The target was peptide-methionine (R)-S-oxide reductase.

Target sequence: MSPSLDSSPSSLPAVFPGARPEEEWRALLNEEQYRILRQKGTEKPFANRYDKHYSTHGTYNCAACDKPLYRADQKFKSSCGWPAYYDSIQGAVTRLRDPRFPDSPASEIVCANCGGHLGHVFAGEGFPTPTNQRHCVNSVSIRFEDGGLERD

Starting binder sequence: QGDVFSDEDLAFFSPSEREFIKRAMAEDEPEEGAYFIARRLPQVARENIPLAERILEKFKEMARDPNYEKEFREDLEKIIESNEEIIARLKQ

A model of the two together, with the target as the first chain:
Amino acid sequence: MSPSLDSSPSSLPAVFPGARPEEEWRALLNEEQYRILRQKGTEKPFANRYDKHYSTHGTYNCAACDKPLYRADQKFKSSCGWPAYYDSIQGAVTRLRDPRFPDSPASEIVCANCGGHLGHVFAGEGFPTPTNQRHCVNSVSIRFEDGGLERD
Amino acid sequence: QGDVFSDEDLAFFSPSEREFIKRAMAEDEPEEGAYFIARRLPQVARENIPLAERILEKFKEMARDPNYEKEFREDLEKIIESNEEIIARLKQ
Repeated sequence: MSPSLDSSPSSLPAVFPGARPEEEWRALLNEEQYRILRQKGTEKPFANRYDKHYSTHGTYNCAACDKPLYRADQKFKSSCGWPAYYDSIQGAVTRLRDPRFPDSPASEIVCANCGGHLGHVFAGEGFPTPTNQRHCVNSVSIRFEDGGLERD
Repeated sequence: QGDVFSDEDLAFFSPSEREFIKRAMAEDEPEEGAYFIARRLPQVARENIPLAERILEKFKEMARDPNYEKEFREDLEKIIESNEEIIARLKQ
């Protein structure tokens, strides 16, 4: 029996445990981080920090609130120009309908703690991964943390 | 910027997505339009190889057009190379 490959975006207003007033985010984040994490911007492909970054261990954490979002072993090579993950750490990422594209099957993904915009998730692309999903994530939204021994 | 991508070229995208792409191209924001398409190209190739190939031919035309910025044209070349490899595997 195949595992579930997606879940429906939440239709309820999201409540984020790590929410802060926007003025606090502006003080904590640099201008580009704010544009992407808080205003849903998208970074340029290829020359971003994590597109070609791979590790055998560690996590990619939310750049705003430091919540671990993706394990290094969830990253895969999509060659699309942005970091790609086939799944997230359980409970770390929330899927929302992107209001700009109500008729699109793609879902916006945000940090479950602070609501920071990460990017979008696509399904059914046939990459050789366990989930057939691709979390297409902005490098600016994340920071790699070398935890050493988090791998199995 | 004319009609770089026709409705036929964008058949994979939903109506709101097509409008976004066409607006970006018409408003001289070719990176925004092209990168929106590019992030979905693996899915397009999986479902409709001829359509993905049509889009890549448009990217090749853009990559050869000196009116576009050099860095953008270089990014398009990388997108083209990556997706041609994907398509080659799918044809096996």

All structures and effects of mutations were computed predictions, not measurements.

## Round 1: Y35I and D75W

In the binder, Y35 of helix 2 lay against target P45 and W82, while D75 of helix 4 grazed target P45 and F46. Given Y35I and D75W, the model expected greatly diminished binding, and the starting design remained the parent sequence. The variant could not be placed reliably on the target. Losing the tyrosine ring or crowding the interface with tryptophan could each have been responsible.

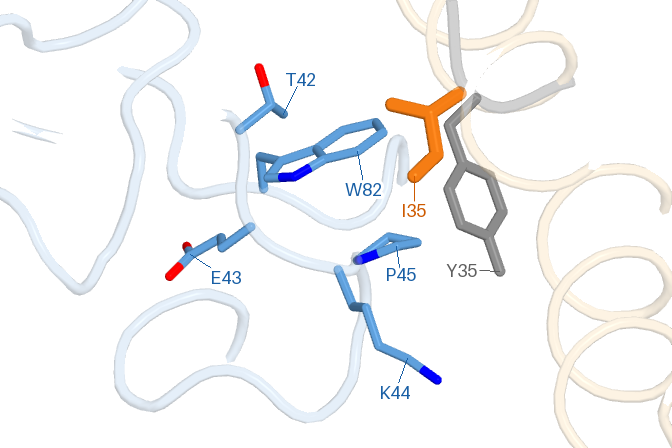
Y35I overlaid on the earlier pose, with the old side chain gray, the new one orange and target residues, including P45 and W82, blue. Dashes in these pictures mark polar contacts in a single prediction; the description keeps to bonds found in a majority of the models.

## Round 2: Q43F

Binder Q43, in helix 2, hydrogen-bonded to the target's A123 backbone and touched its E125. With Q43F adopted, the target was predicted to be held more tightly, and the variant became the parent sequence. Phenylalanine kept only the E125 contact, but the binder shifted: its R39 hydrogen-bonded to target H120, its R40 formed a salt bridge with target E125, and its R46 met target F127. The benefit may have come from this repositioning.

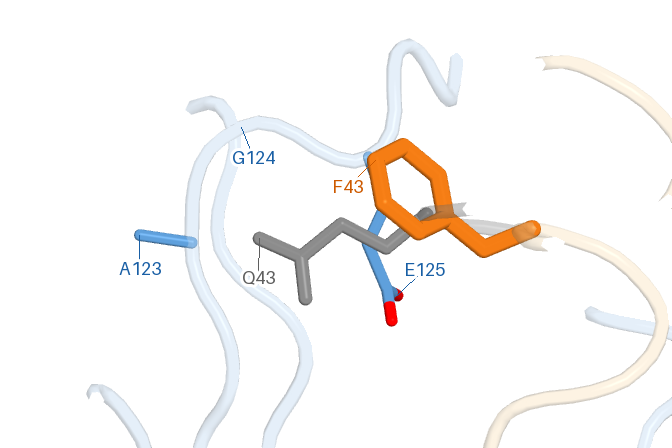
Q43F beside target A123, G124 and E125.

## Round 3: S16R and M62I

Binder S16, in helix 1, touched target F101 and hydrogen-bonded to target D103 through both side chain and backbone; M62, in helix 3, had no stable target contact. The model estimated that S16R with M62I diminished binding, and both were discarded. Arginine lay against target P102 in a shifted pose, and binder positions 14 and 16 both lost their bonds to D103, a likely cost.

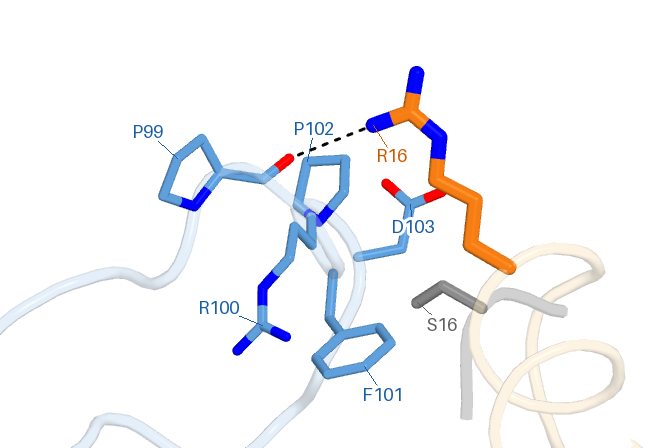
S16R near target F101, P102 and D103.

## Round 4: R39Q and I87L

Binder R39, in helix 2, contacted target W82 and F122 and hydrogen-bonded to target H120 and, through its backbone, R134. Binder I87, in helix 4, made no steady contact. The predicted outcome for R39Q with I87L was a gain over the parent sequence, and both were carried forward. Glutamine kept the backbone bond and settled against target W82 and C136, while binder R40 lost both its salt bridge and its closeness to the like-charged target R134. A smaller, neutral residue may have suited this site, although neither mutation was tested alone.

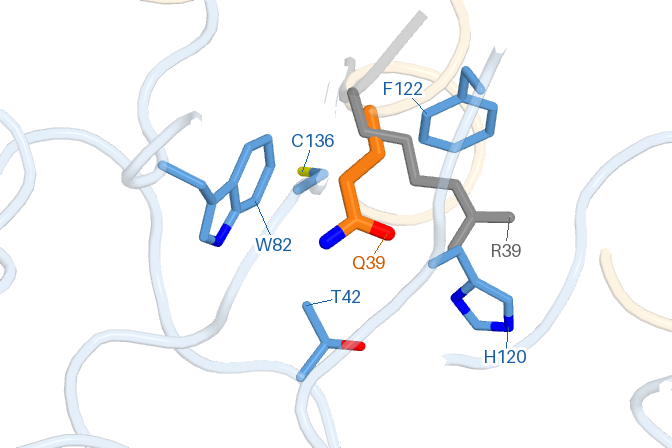
R39Q among target W82, H120, F122 and C136.

## Round 5: F36Y and I79V

Binder F36, in helix 2, touched target F101, and I79, in helix 4, rested on target P45 and F46. With F36Y and I79V, the modelled complex seemed more loosely bound, so neither was kept. Tyrosine retained the F101 contact, but the shorter valine scarcely reached its partners, suggesting a loss of hydrophobic packing.

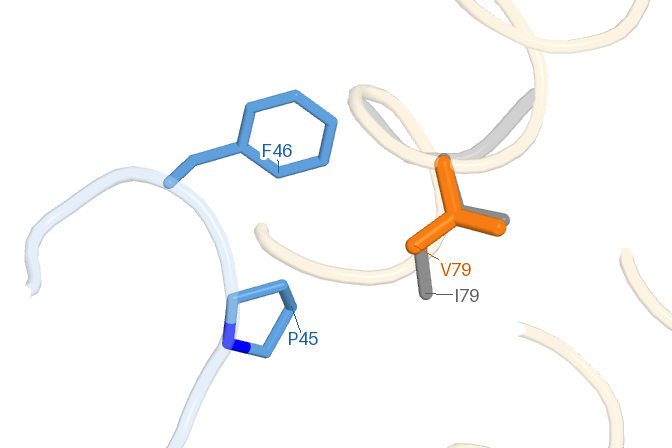
I79V opposite target P45 and F46.

## Round 6: P42H and F43Q

In binder helix 2, P42 contacted target C80 and F127, and F43 contacted target G124 and E125. Given P42H and F43Q, the model expected improved binding, and both entered the parent sequence. Histidine kept proline's partners and added target E125. The restored glutamine touched target F122, regained its bond to the target A123 backbone and bonded to E125 through its own backbone. Removing a helical proline may also have helped. Because Q43F had been favored earlier, either the preference at 43 depended on its neighbors or P42H outweighed the reversion.

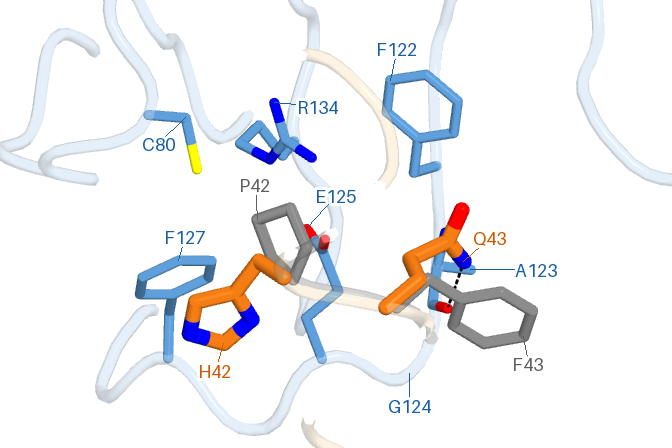
P42H and F43Q with target C80, F122, A123, E125 and F127.

## Round 7: R46K

Binder R46, in helix 2, lay against target E125 and hydrogen-bonded to its backbone. With R46K in place, the target was predicted to be held about equally tightly, and the parent sequence stood. Lysine kept the contact without the hydrogen bond, which therefore seemed to contribute little.

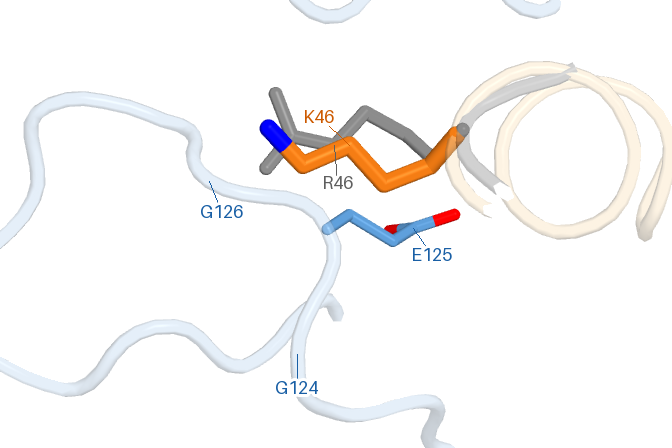
R46K beside target G124, E125 and G126.

## Round 8: E17R and S82A

Binder E17, in helix 1, touched target F101 and hydrogen-bonded to target S104; S82, in helix 4, touched target F46 and bonded to the target S79 backbone. The model estimated that E17R with S82A weakened binding, and the pair was dropped. Arginine preserved glutamate's contacts and added a bond to target S107. Alanine lost the S79 bond, and binder I86 also left S79, making the missing hydroxyl a plausible cause.

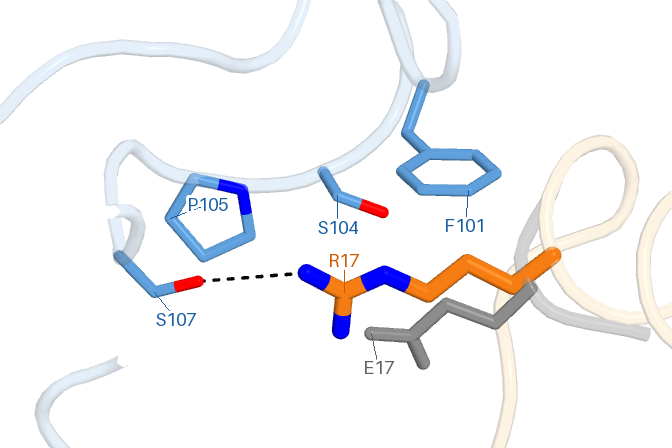
E17R near target F101, S104 and S107.

## Round 9: Q39I and R46A

Binder Q39 sat against target W82 and C136, and binder R46 bonded to the target E125 backbone. Relative to the parent sequence, the computed outcome for Q39I with R46A was a loss, and neither was retained. Isoleucine kept glutamine's contacts, while alanine touched E125 without the bond. Since that bond had seemed dispensable in round 7, the branched, nonpolar isoleucine may have been the poorer fit.

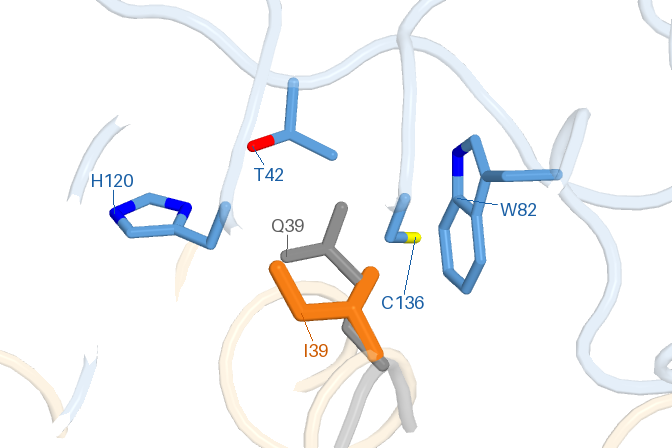
Q39I among target W82, H120 and C136.

## Round 10: S16K and Q39W

Binder S16 hydrogen-bonded to target D103, and binder Q39 contacted target W82 and C136. With S16K and Q39W, the predicted complex seemed far more loosely bound, and both were rejected. Lysine touched target F101 but gave up the D103 bonds, while tryptophan additionally reached target H120 and F122. The lost bonds, excess bulk at 39 or both could have explained the drop.

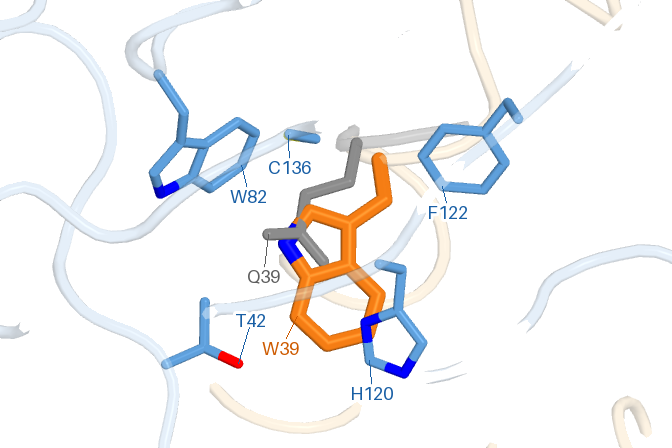
Q39W among target W82, H120, F122 and C136.

## Round 11: S16Q and K78L

Binder S16 bonded to target D103, and K78, in helix 4, lay on target F46. Given S16Q and K78L, the model expected diminished binding, leaving the parent sequence unchanged. Leucine still touched F46. Glutamine met target F101 and P102 and bonded to D103, but its backbone bond and the bond from binder S14 disappeared. As with arginine and lysine, a longer residue at 16 appeared to disturb this polar network.

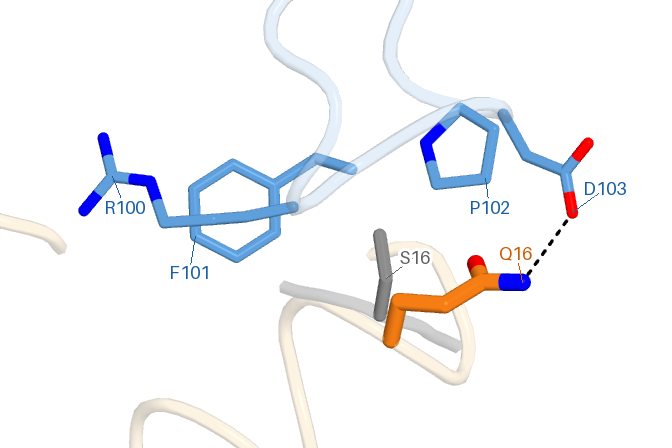
S16Q near target F101, P102 and D103.

## Round 12: Y35L

Binder Y35 spanned target E43, K44, P45 and W82. Under Y35L, the target was predicted to be held more weakly, so tyrosine stayed. Leucine touched target T42, P45 and W82 but lost E43 and K44. The broad aromatic ring probably covered this surface better, consistent with round 1.

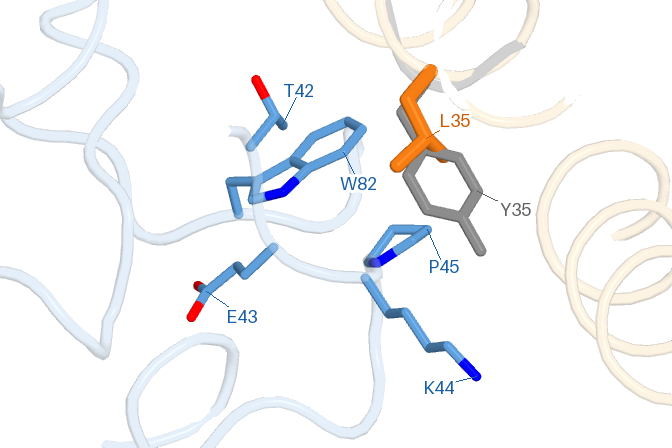
Y35L against target T42, E43, K44, P45 and W82.

## Round 13: S14E and R46V

Binder S14, in a loop, hydrogen-bonded to target D103, and binder R46 to the target E125 backbone. The model estimated that S14E with R46V left binding essentially unchanged, and the parent sequence was kept. Glutamate touched target D103 and S104, bringing like charges together, and valine still touched E125. Both hydrogen bonds were lost, suggesting that neither was essential.

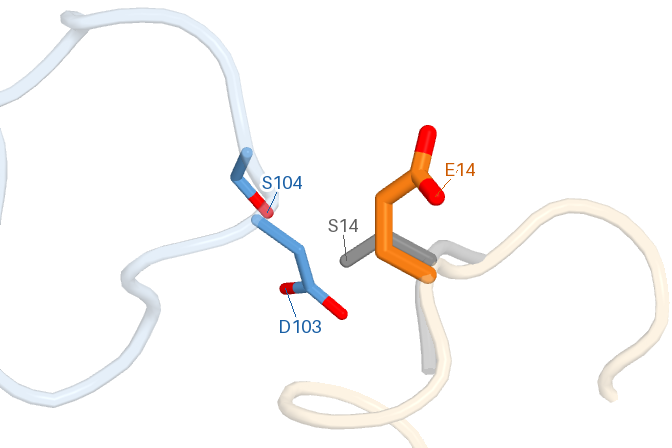
S14E beside target D103 and S104.

## Round 14: F20Y and R40A

Binder F20, in helix 1, rested on target F101, and R40, in helix 2, on target F122. The predicted outcome for F20Y with R40A was a loss against the parent sequence, and both were set aside. Each new residue kept its partner, so the contacts did not explain the result.

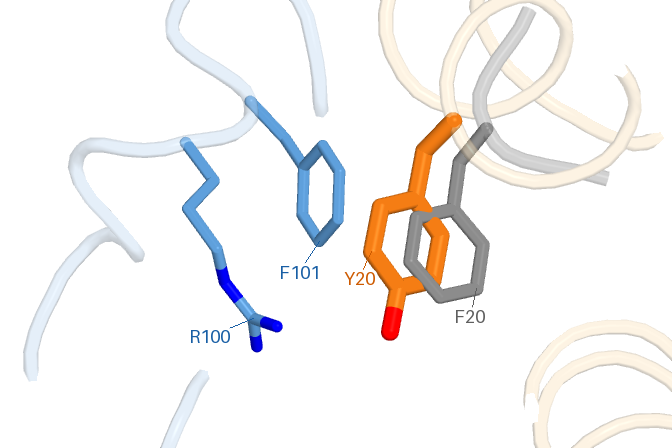
F20Y beside target R100 and F101.

## Round 15: E32P and Q39K

In binder helix 2, E32 had no stable target contact, while Q39 touched target W82 and C136. With E32P and Q39K, the modelled complex seemed much more loosely bound, and neither was adopted. Lysine added contact with target F122 and a bond to target H120, while binder E71 and I86 lost packing against target K44 and S79, respectively. Positive charge near target R134 may have been unfavorable, or proline may have strained the helix.

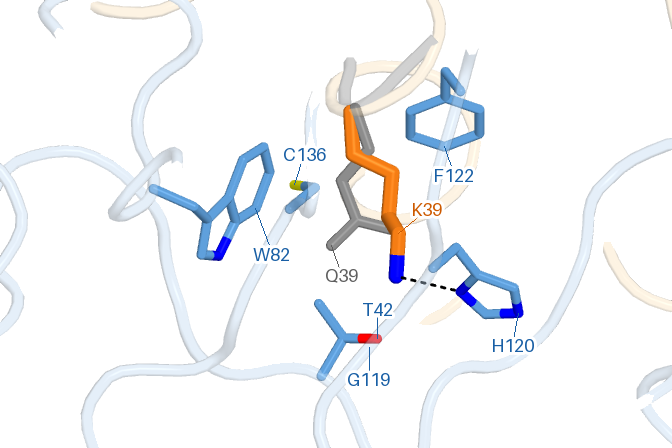
Q39K among target W82, H120, F122 and C136.

## Round 16: Q39M

Binder Q39, against target W82 and C136, was mutated alone. Given Q39M, the model expected weaker binding, and glutamine remained. Methionine added target T42 and F122 as partners, although binder E71 lost packing against target K44. Together with the other substitutions here, this suggested that a neutral, polar side chain mattered more than extra contact.

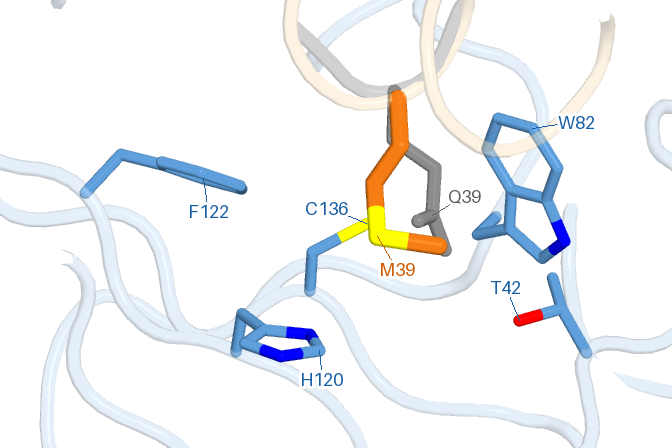
Q39M among target T42, W82, F122 and C136.

## Round 17: E32Q and Q43K

Binder E32 lacked a steady partner, while binder Q43 touched target F122 and hydrogen-bonded with target A123 and E125. With E32Q and Q43K, the target was predicted to be held about as tightly, and the parent sequence stood. Binder Q32 only brushed target R35 and T42. Lysine lost the F122 contact but preserved both bonds, which probably sufficed.

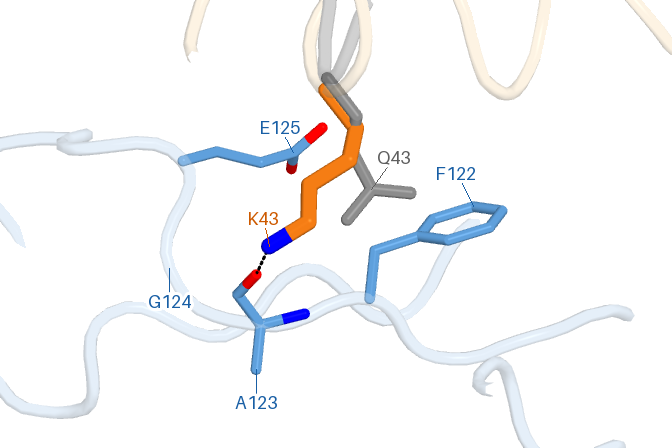
Q43K beside target F122, A123 and E125.

## Final design and target preferences

The best design arose in round 6 and carried R39Q, P42H and I87L, with Q43 restored. It was predicted to bind far better than the starting design, with a confidently modelled interface.

Final binder sequence: QGDVFSDEDLAFFSPSEREFIKRAMAEDEPEEGAYFIAQRLHQVARENIPLAERILEKFKEMARDPNYEKEFREDLEKIIESNEEILARLKQ

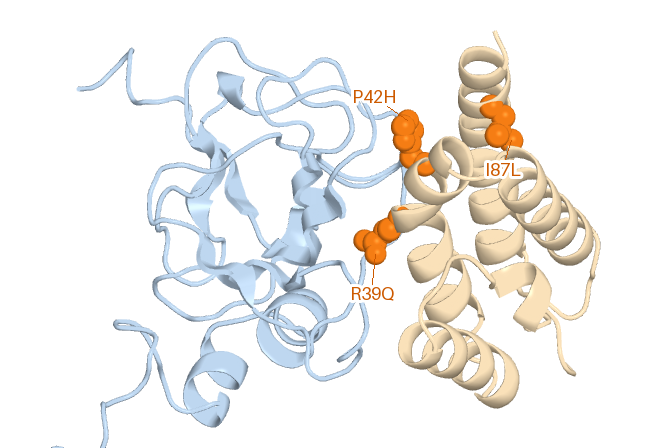
The final complex, with the target pale blue, the binder pale orange and side chains differing from the start as orange spheres.

The predictions favored a central binder helix with an aromatic Y35 over target P45 and W82, and a neutral, polar Q39 against target W82 and C136. Binder H42 and Q43 were favored as a pair along the target stretch from F122 to F127. On one flank, binder E17, F20 and F36 surrounded target F101, and a small S16 hydrogen-bonded to target D103. On the other, the binder's hydrophobic I79 covered target P45 and F46, and its S82 hydroxyl reached the target S79 backbone. Binder positions 14, 43 and 46 tolerated some variation.

The predictions disfavored aliphatic residues at binder position 35 and positive, bulky or nonpolar residues at 39. Longer side chains at 16 and trimmed ones at 79 or 82 also appeared best avoided, although that evidence came only from paired mutations.